Antibody substitutions at the surface of a DUF3630 family protein

The surface covered by this antibody Fv is made of a helix, neighbouring beta strands and the loops beside them. It belongs to a DUF3630 family protein from Alteromonadales, and the sequence used here may be one domain of it. All structures and changes in binding below are computational predictions, not observations.

Target sequence: MQQINKVDLENNNLLLITFKQMWDQDDISDLSELIFSQFDGARIIEAVTGADRQYYRFNYHNEYLILHFESYSNACWLEPEDQQSSEKIADIGRYLQHNII

Starting antibody: VH: QVQLQQSGAELARPGASVKLSCKASGYNFTKYWLSWVKQRTGQGLEWIGENNPGTGETYHNEKFRGKATLTADKSSSTAYVQLSSLTSEDSAVYFCARDSVLKSFAYWGQGTLVTVSA VL: DVLMTQTPLSLPVSLGDQASISCRSSQSLNENEQVIMNEWYLQKPGQSPKLLIYKISKLNSGVPDRFSGSGSGTDFTLKISRVEAEDLGVYYCFQLLQDQYTFGGGTKLEIK

The two are predicted to dock like this:
């Protein structure tokens, strides 16, 4: 059972998300579910899966965000898509950090 | 408990407009997108579009651009679809459905029948 | 325009049979992309549609495990391992393609 380990704000611009266990591309569906359970009411605008990347572009409470997974580097990050969402990224990070068990 | 209560059946003439309502309860109305779906008698489901009651944003099926206008009233927790320039092709049952990020349409209204006749 | 084709349009069965319903979208994906939001709905006469399967293969709460979903690319399948009377009705596949939701044309599951 995967859990979010920590959420770090980088350069005031994106949120690095780490999980307690290593994961591979087959885990991304479940990892995305774990993360989206924190974004109740979001609307997925685009979901792309490919050979070396997967991302979900979504709208949450007027904020436009992109959730990225890169399995080769075991990296997951959340970034704002526009200036308005960029101004909220720190608040979003604190929200996610607060909900970590 | 999430509920979507739709307005009653409509009888309209060609060329008129009709406005259908969907009253939401049991959840935070402005937090979720709400979709509208058309079903003509004996036919399949067609997605019309959806509206975010909190922001006013919409996504549309291109087929319904200009036909259907989606709005919401936050104070009454009610979503609307207005159908303009009615023809017999608009006779159908119209459903509202709440959209969620993981499951899409787990909650539906009961549907509203619109009949357009000369 | 994105078209989704469900086959068959009508699927007569006996109770206890296995049933299989197919859904194919007309939209090309480039070689590195796949549809990852595919859902299945059941509608019984006079009722609103009911969500059965989301994210290709996940069962909604309360849906019996005789239902299963699978697929990749543009081709998706719903299976019922042993059809029961409560399973009869019209099945619709559903996808997010770009920023638009699209329903398939429907498949009526009915008794022979």
């Amino acid at each position: 059972m995967q859990q979010i380990n920590k959420v770090d704000l980088e350069n005031n611009n994106l949120l690095l998300i780490t999980f307690k266990q290593m994961w591979d591309q087959d885990d991304i569906s479940d990892l995305s579910e774990l993360i989206f359970s924190q974004f109740d009411g979001a609307r997925i605008i685009e979901a792309v899966t490919g050979a070396d990347r997967q991302y979900y572009r979504f709208n949450y409470h007027n904020e436009y965000l992109i959730l990225h997974f890169e399995s080769y580097s075991n990296a997951c990050w959340l970034e704002p898509e526009d200036q308005q969402s960029s101004e909220k990224i720190a608040d979003i990070g604190r929200y996610l950090q607060h909900n970590i068990i | 408990q999430v509920q979507l209560q739709q307005s009653g059946a409509e009888l309209a003439r060609p060329g008129a407009s009709v406005k259908l309502s969907c009253k939401a309860s049991g959840y935070n109305f402005t937090k979720y997108w709400l979709s509208w779906v058309k079903q003509r008698t004996g036919q399949g489901l067609e997605w019309i579009g959806e509206n975010n009651p909190g922001t006013g944003e919409t996504y549309h099926n291109e087929k319904f651009r200009g036909k259907a206008t989606l709005t919401a009233d936050k104070s009454s927790s009610t979503a609307y679809v207005q159908l303009s320039s009615l023809t017999s092709e608009d006779s159908a049952v119209y459903f509202c459905a709440r959209d969620s990020v993981l499951k899409s349409f787990a909650y539906w209204g009961q549907g509203t029948l619109v009949t357009v006749s000369a | 325009d994105v078209l989704m084709t469900q086959t068959p349009l009508s699927l007569p069965v006996s109770l206890g049979d296995q049933a299989s319903i197919s859904c194919r979208s007309s939209q090309s994906l480039n070689e590195n992309e796949q549809v990852i939001m595919n859902e299945w709905y059941l509608q019984k006469p006079g009722q609103s549609p009911k969500l059965l399967i989301y994210k290709i293969s996940k069962l909604n709460s309360g849906v019996p495990d005789r239902f299963s979903g699978s697929g990749s690319g543009t081709d998706f399948t719903l299976k019922i391992s042993r059809v029961e009377a409560e399973d009869l009705g019209v099945y619709y596949c559903f996808q997010l393609l770009q920023d638009q939701y699209t329903f398939g044309g429907g498949t009526k599951l009915e008794i022979k």

Numbering runs sequentially along each chain. Antibody residues are marked heavy or light, and unmarked residues belong to the target. At the start, heavy CDR3 lies against Glu33 and Phe36 of the helix and Ile44 of the adjacent strand, while light CDR2 meets the helix around Asp30. Heavy Trp33, heavy Glu50 and light CDR3 gather around Arg43, and light CDR1 reaches Ala47 further along that strand. Each candidate is made from the parent, the best design so far, and compared with it.

The first candidate, heavy L102Y, ranks about the same as the starting design. The leucine, in CDR3, rests on Glu33 and Phe36. Tyrosine keeps that packing, extends to Ile44, and both touches and hydrogen-bonds to Ser32 and Tyr56. Meanwhile heavy Lys31 takes over from heavy Tyr32 at Asp40. There is evidently room for a ring, but the added contacts bring no net benefit, and the parent stays.

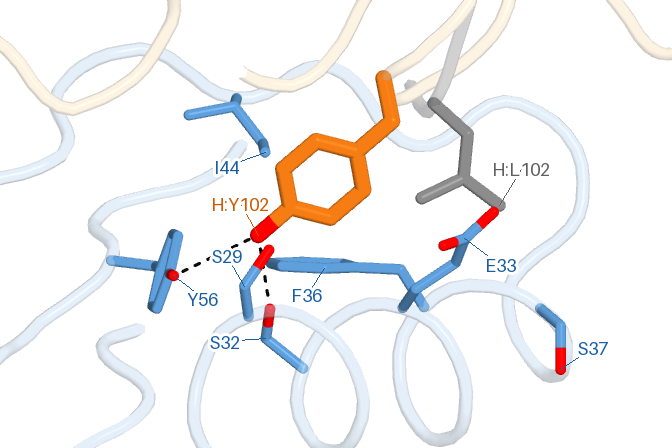
Heavy L102Y near target Ser32, Glu33, Phe36, Ile44 and Tyr56, with the old side chain in gray, the new one in orange and target residues in blue. In every panel, a dashed line is a polar contact in that particular model; a bond that most other predictions lack is treated as absent in the text.

With heavy K31T + E57F, the modelled interaction becomes much weaker. In the parent, heavy Lys31 in CDR1 touches His61, and heavy Glu57 in CDR2 hydrogen-bonds to Tyr64. Phenylalanine cannot make that bond, and threonine has less reach than lysine. The candidate has no reliable predicted placement, however, so its contacts cannot be read and neither substitution can be singled out. Both are dropped.

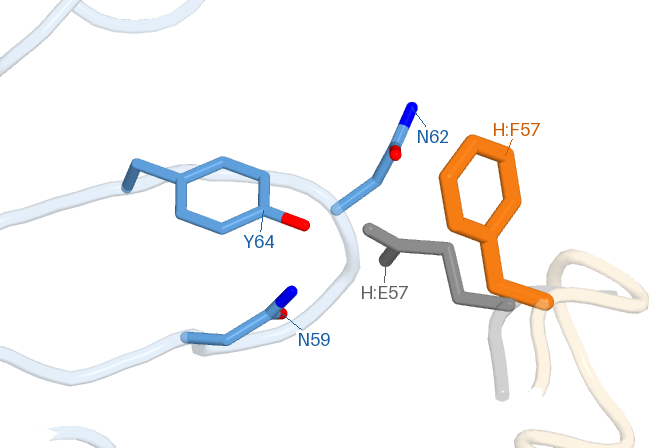
Heavy E57F, laid onto the parent's pose, near target Asn59, Asn62 and Tyr64.

Heavy L102N + light Y101R ranks better. The asparagine gives up packing on Phe36 but stays against Glu33 and hydrogen-bonds to its backbone. In light CDR3, arginine lies against Arg43 as the tyrosine did and adds a hydrogen bond to the Ile44 backbone. This brings like charges together, which nearby heavy Glu50 and light Asp99 may offset. Light Ile36 also gains a backbone hydrogen bond with Ala47. Better pairing with the target's backbone is a plausible source of the gain, though the credit cannot be divided. The pair becomes the parent.

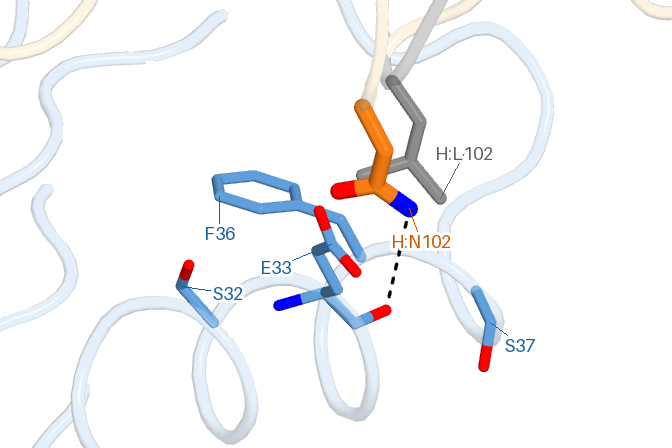
Heavy L102N beside target Ser32, Glu33, Phe36 and Ser37.

Heavy W33F + light D99E leaves the modelled interaction essentially unchanged. Phenylalanine in heavy CDR1 still packs on Arg43, but it lacks the indole nitrogen, and the tryptophan's hydrogen bond to the Gly41 backbone disappears. In light CDR3, the longer glutamate stays on Ile45 and forms a salt bridge with Arg57, replacing the aspartate's bridge to Arg43 and its backbone bond with Ile45. The effects may be small or may cancel. Neither substitution is kept.

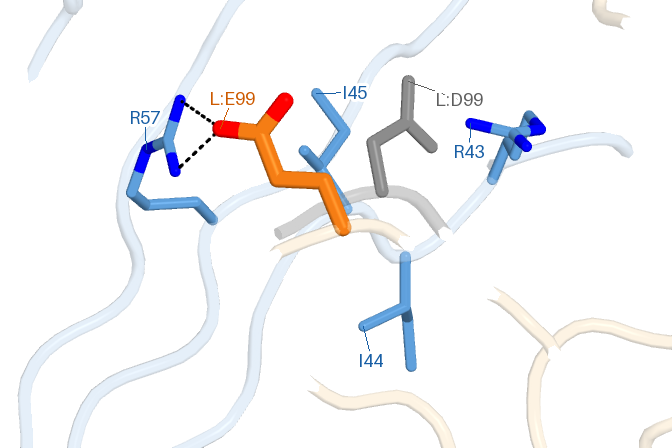
Light D99E among target Arg43, Ile44, Ile45 and Arg57.

For heavy W33F + light N32S, the ranking is far worse. The antibody shifts on the target: the phenylalanine now touches Ile45 and Asn59 as well as Arg43, while heavy Glu50 and heavy Tyr59 lose their packing on Arg43. Light Asn32, in CDR1, only grazes the region around Thr49, as does the serine. Since heavy W33F was tolerated in the previous pair, suspicion falls on the serine or the combination. The asparagine may help shape its loop, but its faint target contacts do not explain the loss. The parent is retained.

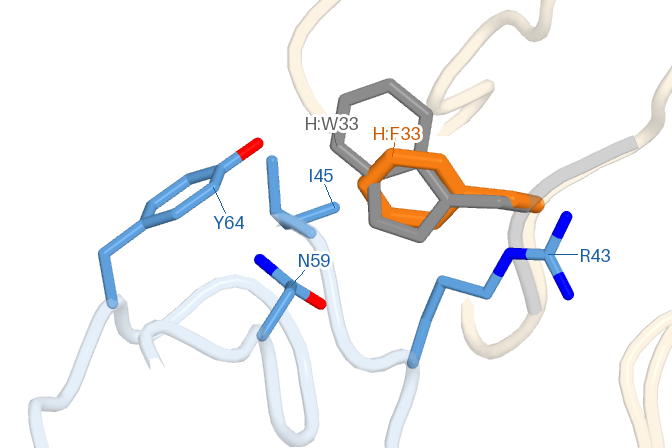
Heavy W33F near target Arg43, Ile45, Asn59 and Tyr64, with the parent laid onto the new pose.

Light D99E on its own strengthens the modelled interaction. Again the acid leaves Arg43 for Arg57, keeping its packing on Ile45 and losing the backbone bond there. The extra methylene appears to let it reach an arginine of its own, while heavy Glu50 remains available to Arg43. The result also suggests that heavy W33F cancelled this benefit when the two were paired. Light D99E is carried forward.

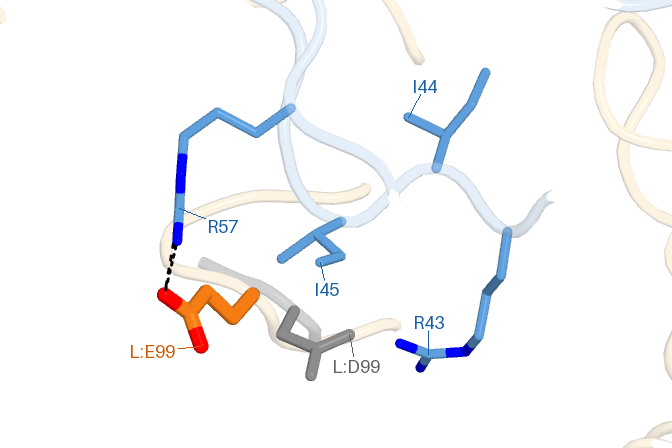
Light D99E with target Arg43, Ile44, Ile45 and Arg57.

Next comes heavy W33Y + light E99D, which ranks level with the parent. Tyrosine preserves the packing on Arg43 but loses the tryptophan's contact with Gly41. The aspartate returns to Arg43 and to the Ile45 backbone. Undoing a helpful substitution might be expected to cost something, so the tyrosine or the rearranged hydrogen bonds of heavy CDR2 may compensate. The parent does not change.

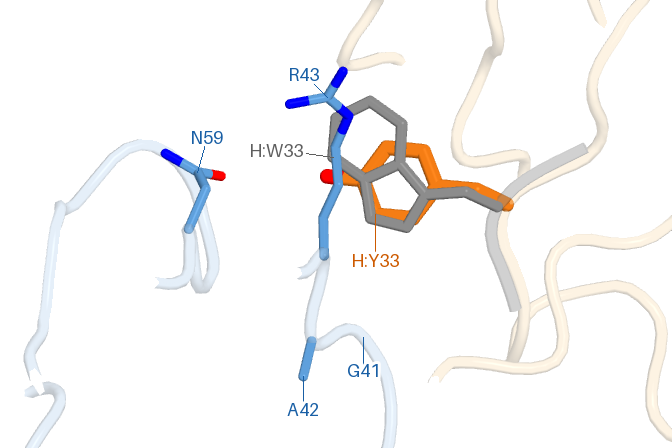
Heavy W33Y beside target Gly41, Ala42, Arg43 and Asn59.

Light Q34F + R101N ranks far worse. In the parent, light Gln34 in CDR1 lies against Thr49 and pairs with it backbone to backbone, and light Arg101 hydrogen-bonds to the Ile44 backbone. Both substitutions therefore alter residues that hold the same strand. A bulky ring might disturb the loop, and asparagine may be too short to replace arginine, but no dependable pose emerges to check either idea. The pair is discarded.

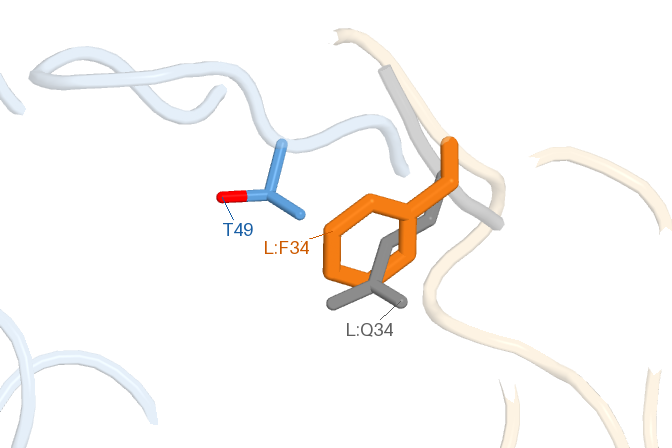
Light Q34F next to target Thr49.

Light I36L makes no appreciable difference to the modelled interaction. This CDR1 residue keeps its backbone bond with Ala47 and its packing on Ala47 and Val48, while exchanging Thr49 and Gln54 for Tyr56. The main-chain bond and a medium-sized hydrophobic group seem to matter more than where the side chain branches. Isoleucine stays.

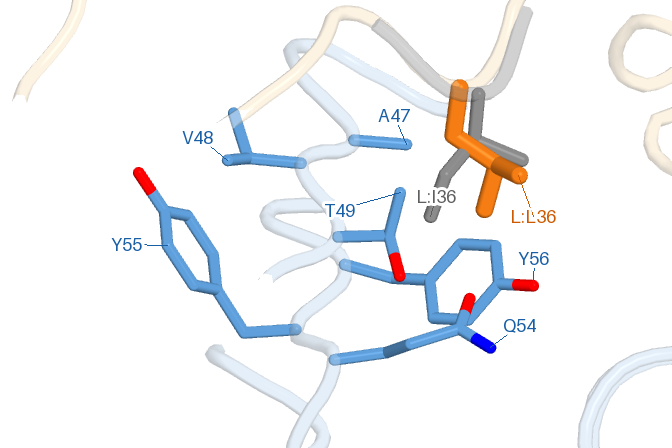
Light I36L near target Ala47, Val48, Thr49, Gln54 and Tyr56.

Combining heavy E57D + light I36L also gives a ranking close to the parent's. The shorter aspartate loses the glutamate's hydrogen bonds to Asn59 and the Asn62 backbone, and only brushes Asn62. The leucine again keeps the bond with Ala47 and reaches Tyr56. As light I36L was neutral alone, the hydrogen bonds of heavy Glu57 probably contribute little in this parent. Neither change is adopted.

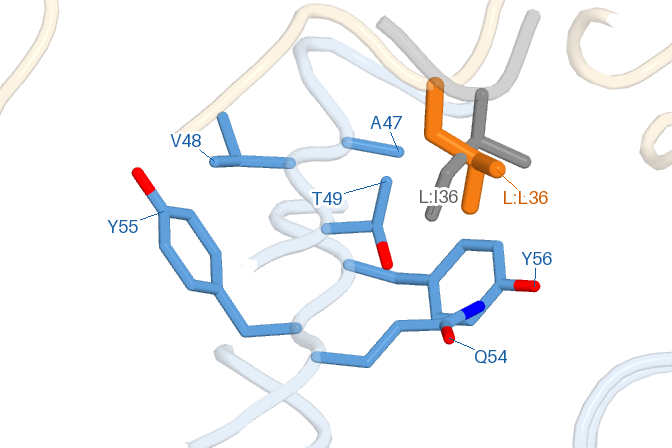
Light I36L, from the paired candidate, near target Ala47, Val48, Thr49 and Tyr56.

The modelled interaction gets stronger with heavy Y59D + light K55E. In heavy CDR2, the tyrosine packs on Arg43 and hydrogen-bonds to Tyr64. Aspartate gives up Tyr64 and forms a salt bridge with Arg43, which may also ease that residue's closeness to light Arg101. In light CDR2, lysine's hydrogen bond to Ser32 and salt bridge with Glu33 give way to a glutamate hydrogen bond with Ser29, while heavy Asn102 picks up Ser32. An acid is an unexpected fit beside this acidic helix, and its separate effect is unknown. Both substitutions enter the parent.

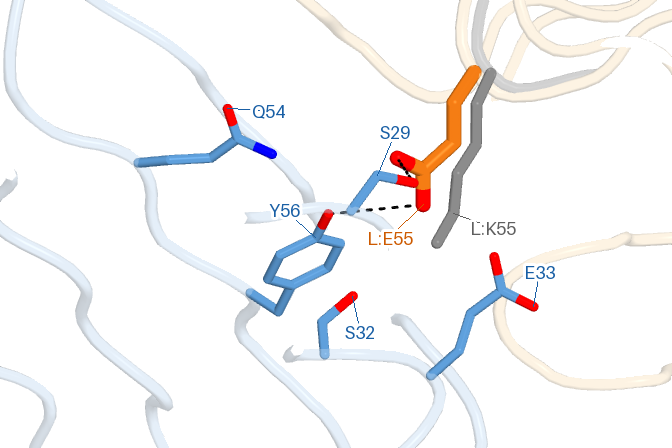
Light K55E near target Ser29, Ser32, Glu33 and Tyr56.

Heavy E50N weakens the modelled interaction. The CDR2 glutamate lies against Arg43 and forms a salt bridge with it, whereas the shorter, neutral asparagine hardly reaches it. New hydrogen bonds from heavy Glu57 do not make up the difference. This single substitution suggests that Arg43 needs the acid here even with heavy Asp59 nearby. Glutamate is kept.

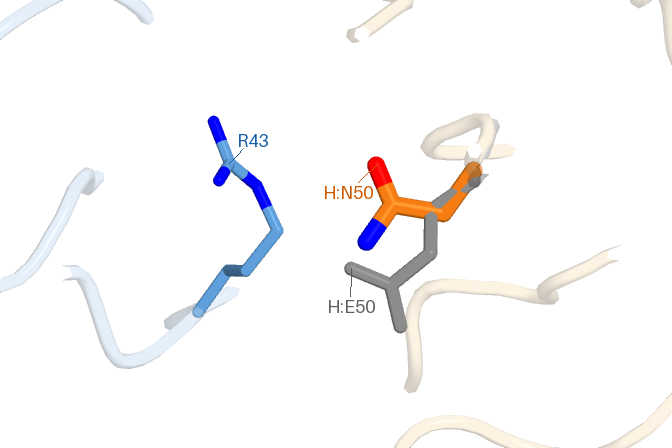
Heavy E50N beside target Arg43.

With heavy T30I, the ranking holds steady. Neither threonine nor isoleucine at this CDR1 position makes a lasting contact with the target, so the added hydrophobicity apparently has nothing to act on. The parent remains.

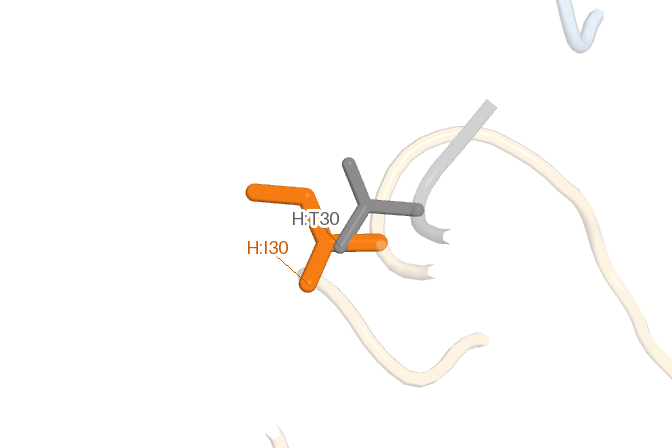
Heavy T30I, with the parent laid onto the new pose and no target residue close enough to be drawn.

Heavy N102L + light E99D restores two starting residues and ranks about the same. Leucine trades the hydrogen bond to Ser32 for packing on Phe36, Ile44 and Tyr56. Aspartate loses the Arg57 salt bridge but regains the backbone bond with Ile45. Each position seems to have an alternative way of engaging the target, although opposing effects could be hidden in the pair. The parent keeps asparagine and glutamate.

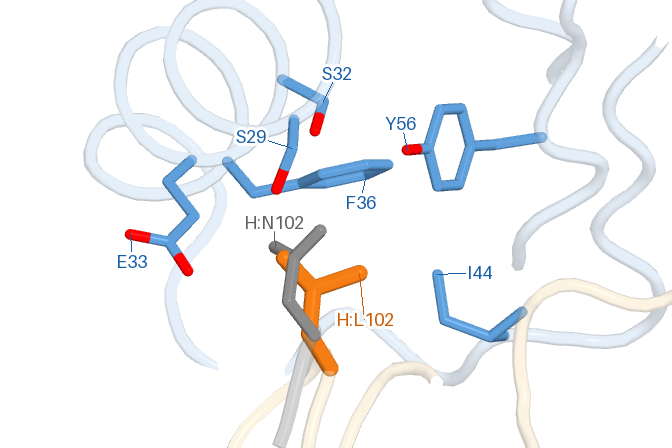
Heavy N102L among target Ser32, Glu33, Phe36, Ile44 and Tyr56.

The modelled interaction is similarly unmoved by heavy K31Q + D59Y. Where lysine only skims the loop around Asp40, glutamine packs on Asp40 and makes a backbone bond with Gly41. Tyrosine stays on Arg43 and replaces the salt bridge with hydrogen bonds to Asn59 and Tyr64. The aspartate's charge thus appears dispensable, at least alongside the glutamine. The pair is not taken up.

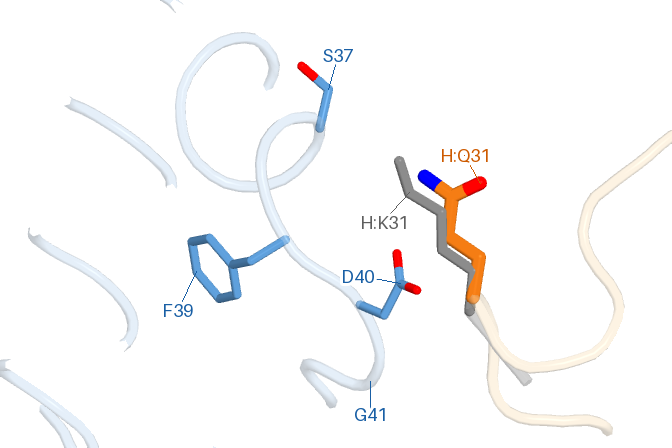
Heavy K31Q near target Phe39, Asp40 and Gly41.

Light Y54K ranks far worse. This framework tyrosine, just before CDR2, both packs on Glu33 and hydrogen-bonds to it. Lysine forms a salt bridge with the same residue but loses the packing. A flexible charged chain, costly to remove from water, is probably a poor replacement for a ring that fits against the helix and may support neighbouring loops. The tyrosine stays.

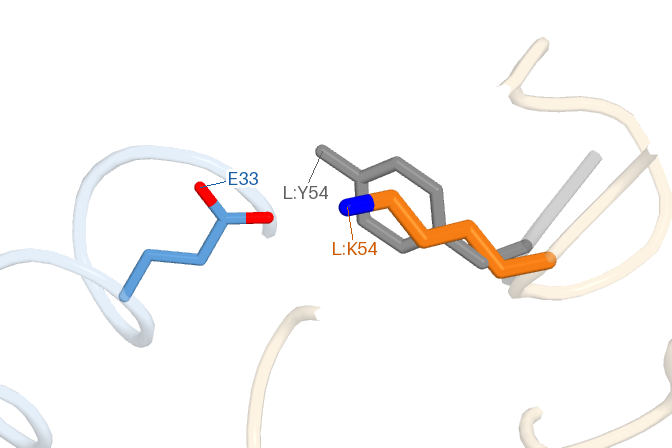
Light Y54K next to target Glu33.

The best design overall carries heavy Y59D + L102N and light K55E + D99E + Y101R. It ranks far better than the start, and its interface is predicted with confidence.

Final antibody: VH: QVQLQQSGAELARPGASVKLSCKASGYNFTKYWLSWVKQRTGQGLEWIGENNPGTGETDHNEKFRGKATLTADKSSSTAYVQLSSLTSEDSAVYFCARDSVNKSFAYWGQGTLVTVSA VL: DVLMTQTPLSLPVSLGDQASISCRSSQSLNENEQVIMNEWYLQKPGQSPKLLIYEISKLNSGVPDRFSGSGSGTDFTLKISRVEAEDLGVYYCFQLLQEQRTFGGGTKLEIK

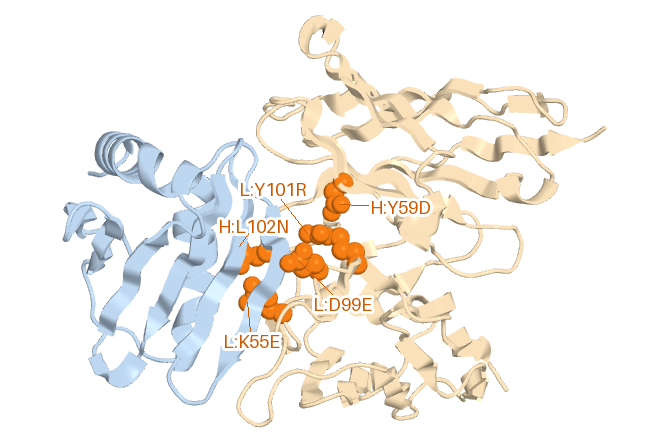
The final complex, with the target in pale blue, the antibody in pale orange and side chains that differ from the start as orange spheres.

The predictions favor a binder that holds the strand from Arg43 to Thr49 together with the helix beside it. At Arg43, they favor glutamate at heavy 50 and an aromatic residue at heavy 33, where nothing tried improves on tryptophan. Aspartate at heavy 59 adds a salt bridge, though tyrosine can serve. Glutamate at light 99 reaches Arg57, with an advantage over aspartate that depends on context. Along the strand, the favored design bonds to the target backbone through light Arg101, light Gln34 and the main chain of light 36, where isoleucine or leucine fits. Heavy Val101, light Met37 and light Leu96 cover Ile44, although these positions were not varied.

On the helix, the predictions favor tyrosine at light 54 against Glu33. Heavy 102 accepts polar or hydrophobic side chains, and light Glu55, introduced only as part of a pair, bonds to Ser29. The clearest things to avoid are replacing heavy Glu50 with a short neutral residue and trading the ring of light Tyr54 for lysine's charge. Heavy K31T + E57F, heavy W33F + light N32S and light Q34F + R101N are strongly disfavored as pairs, with the responsible member unresolved.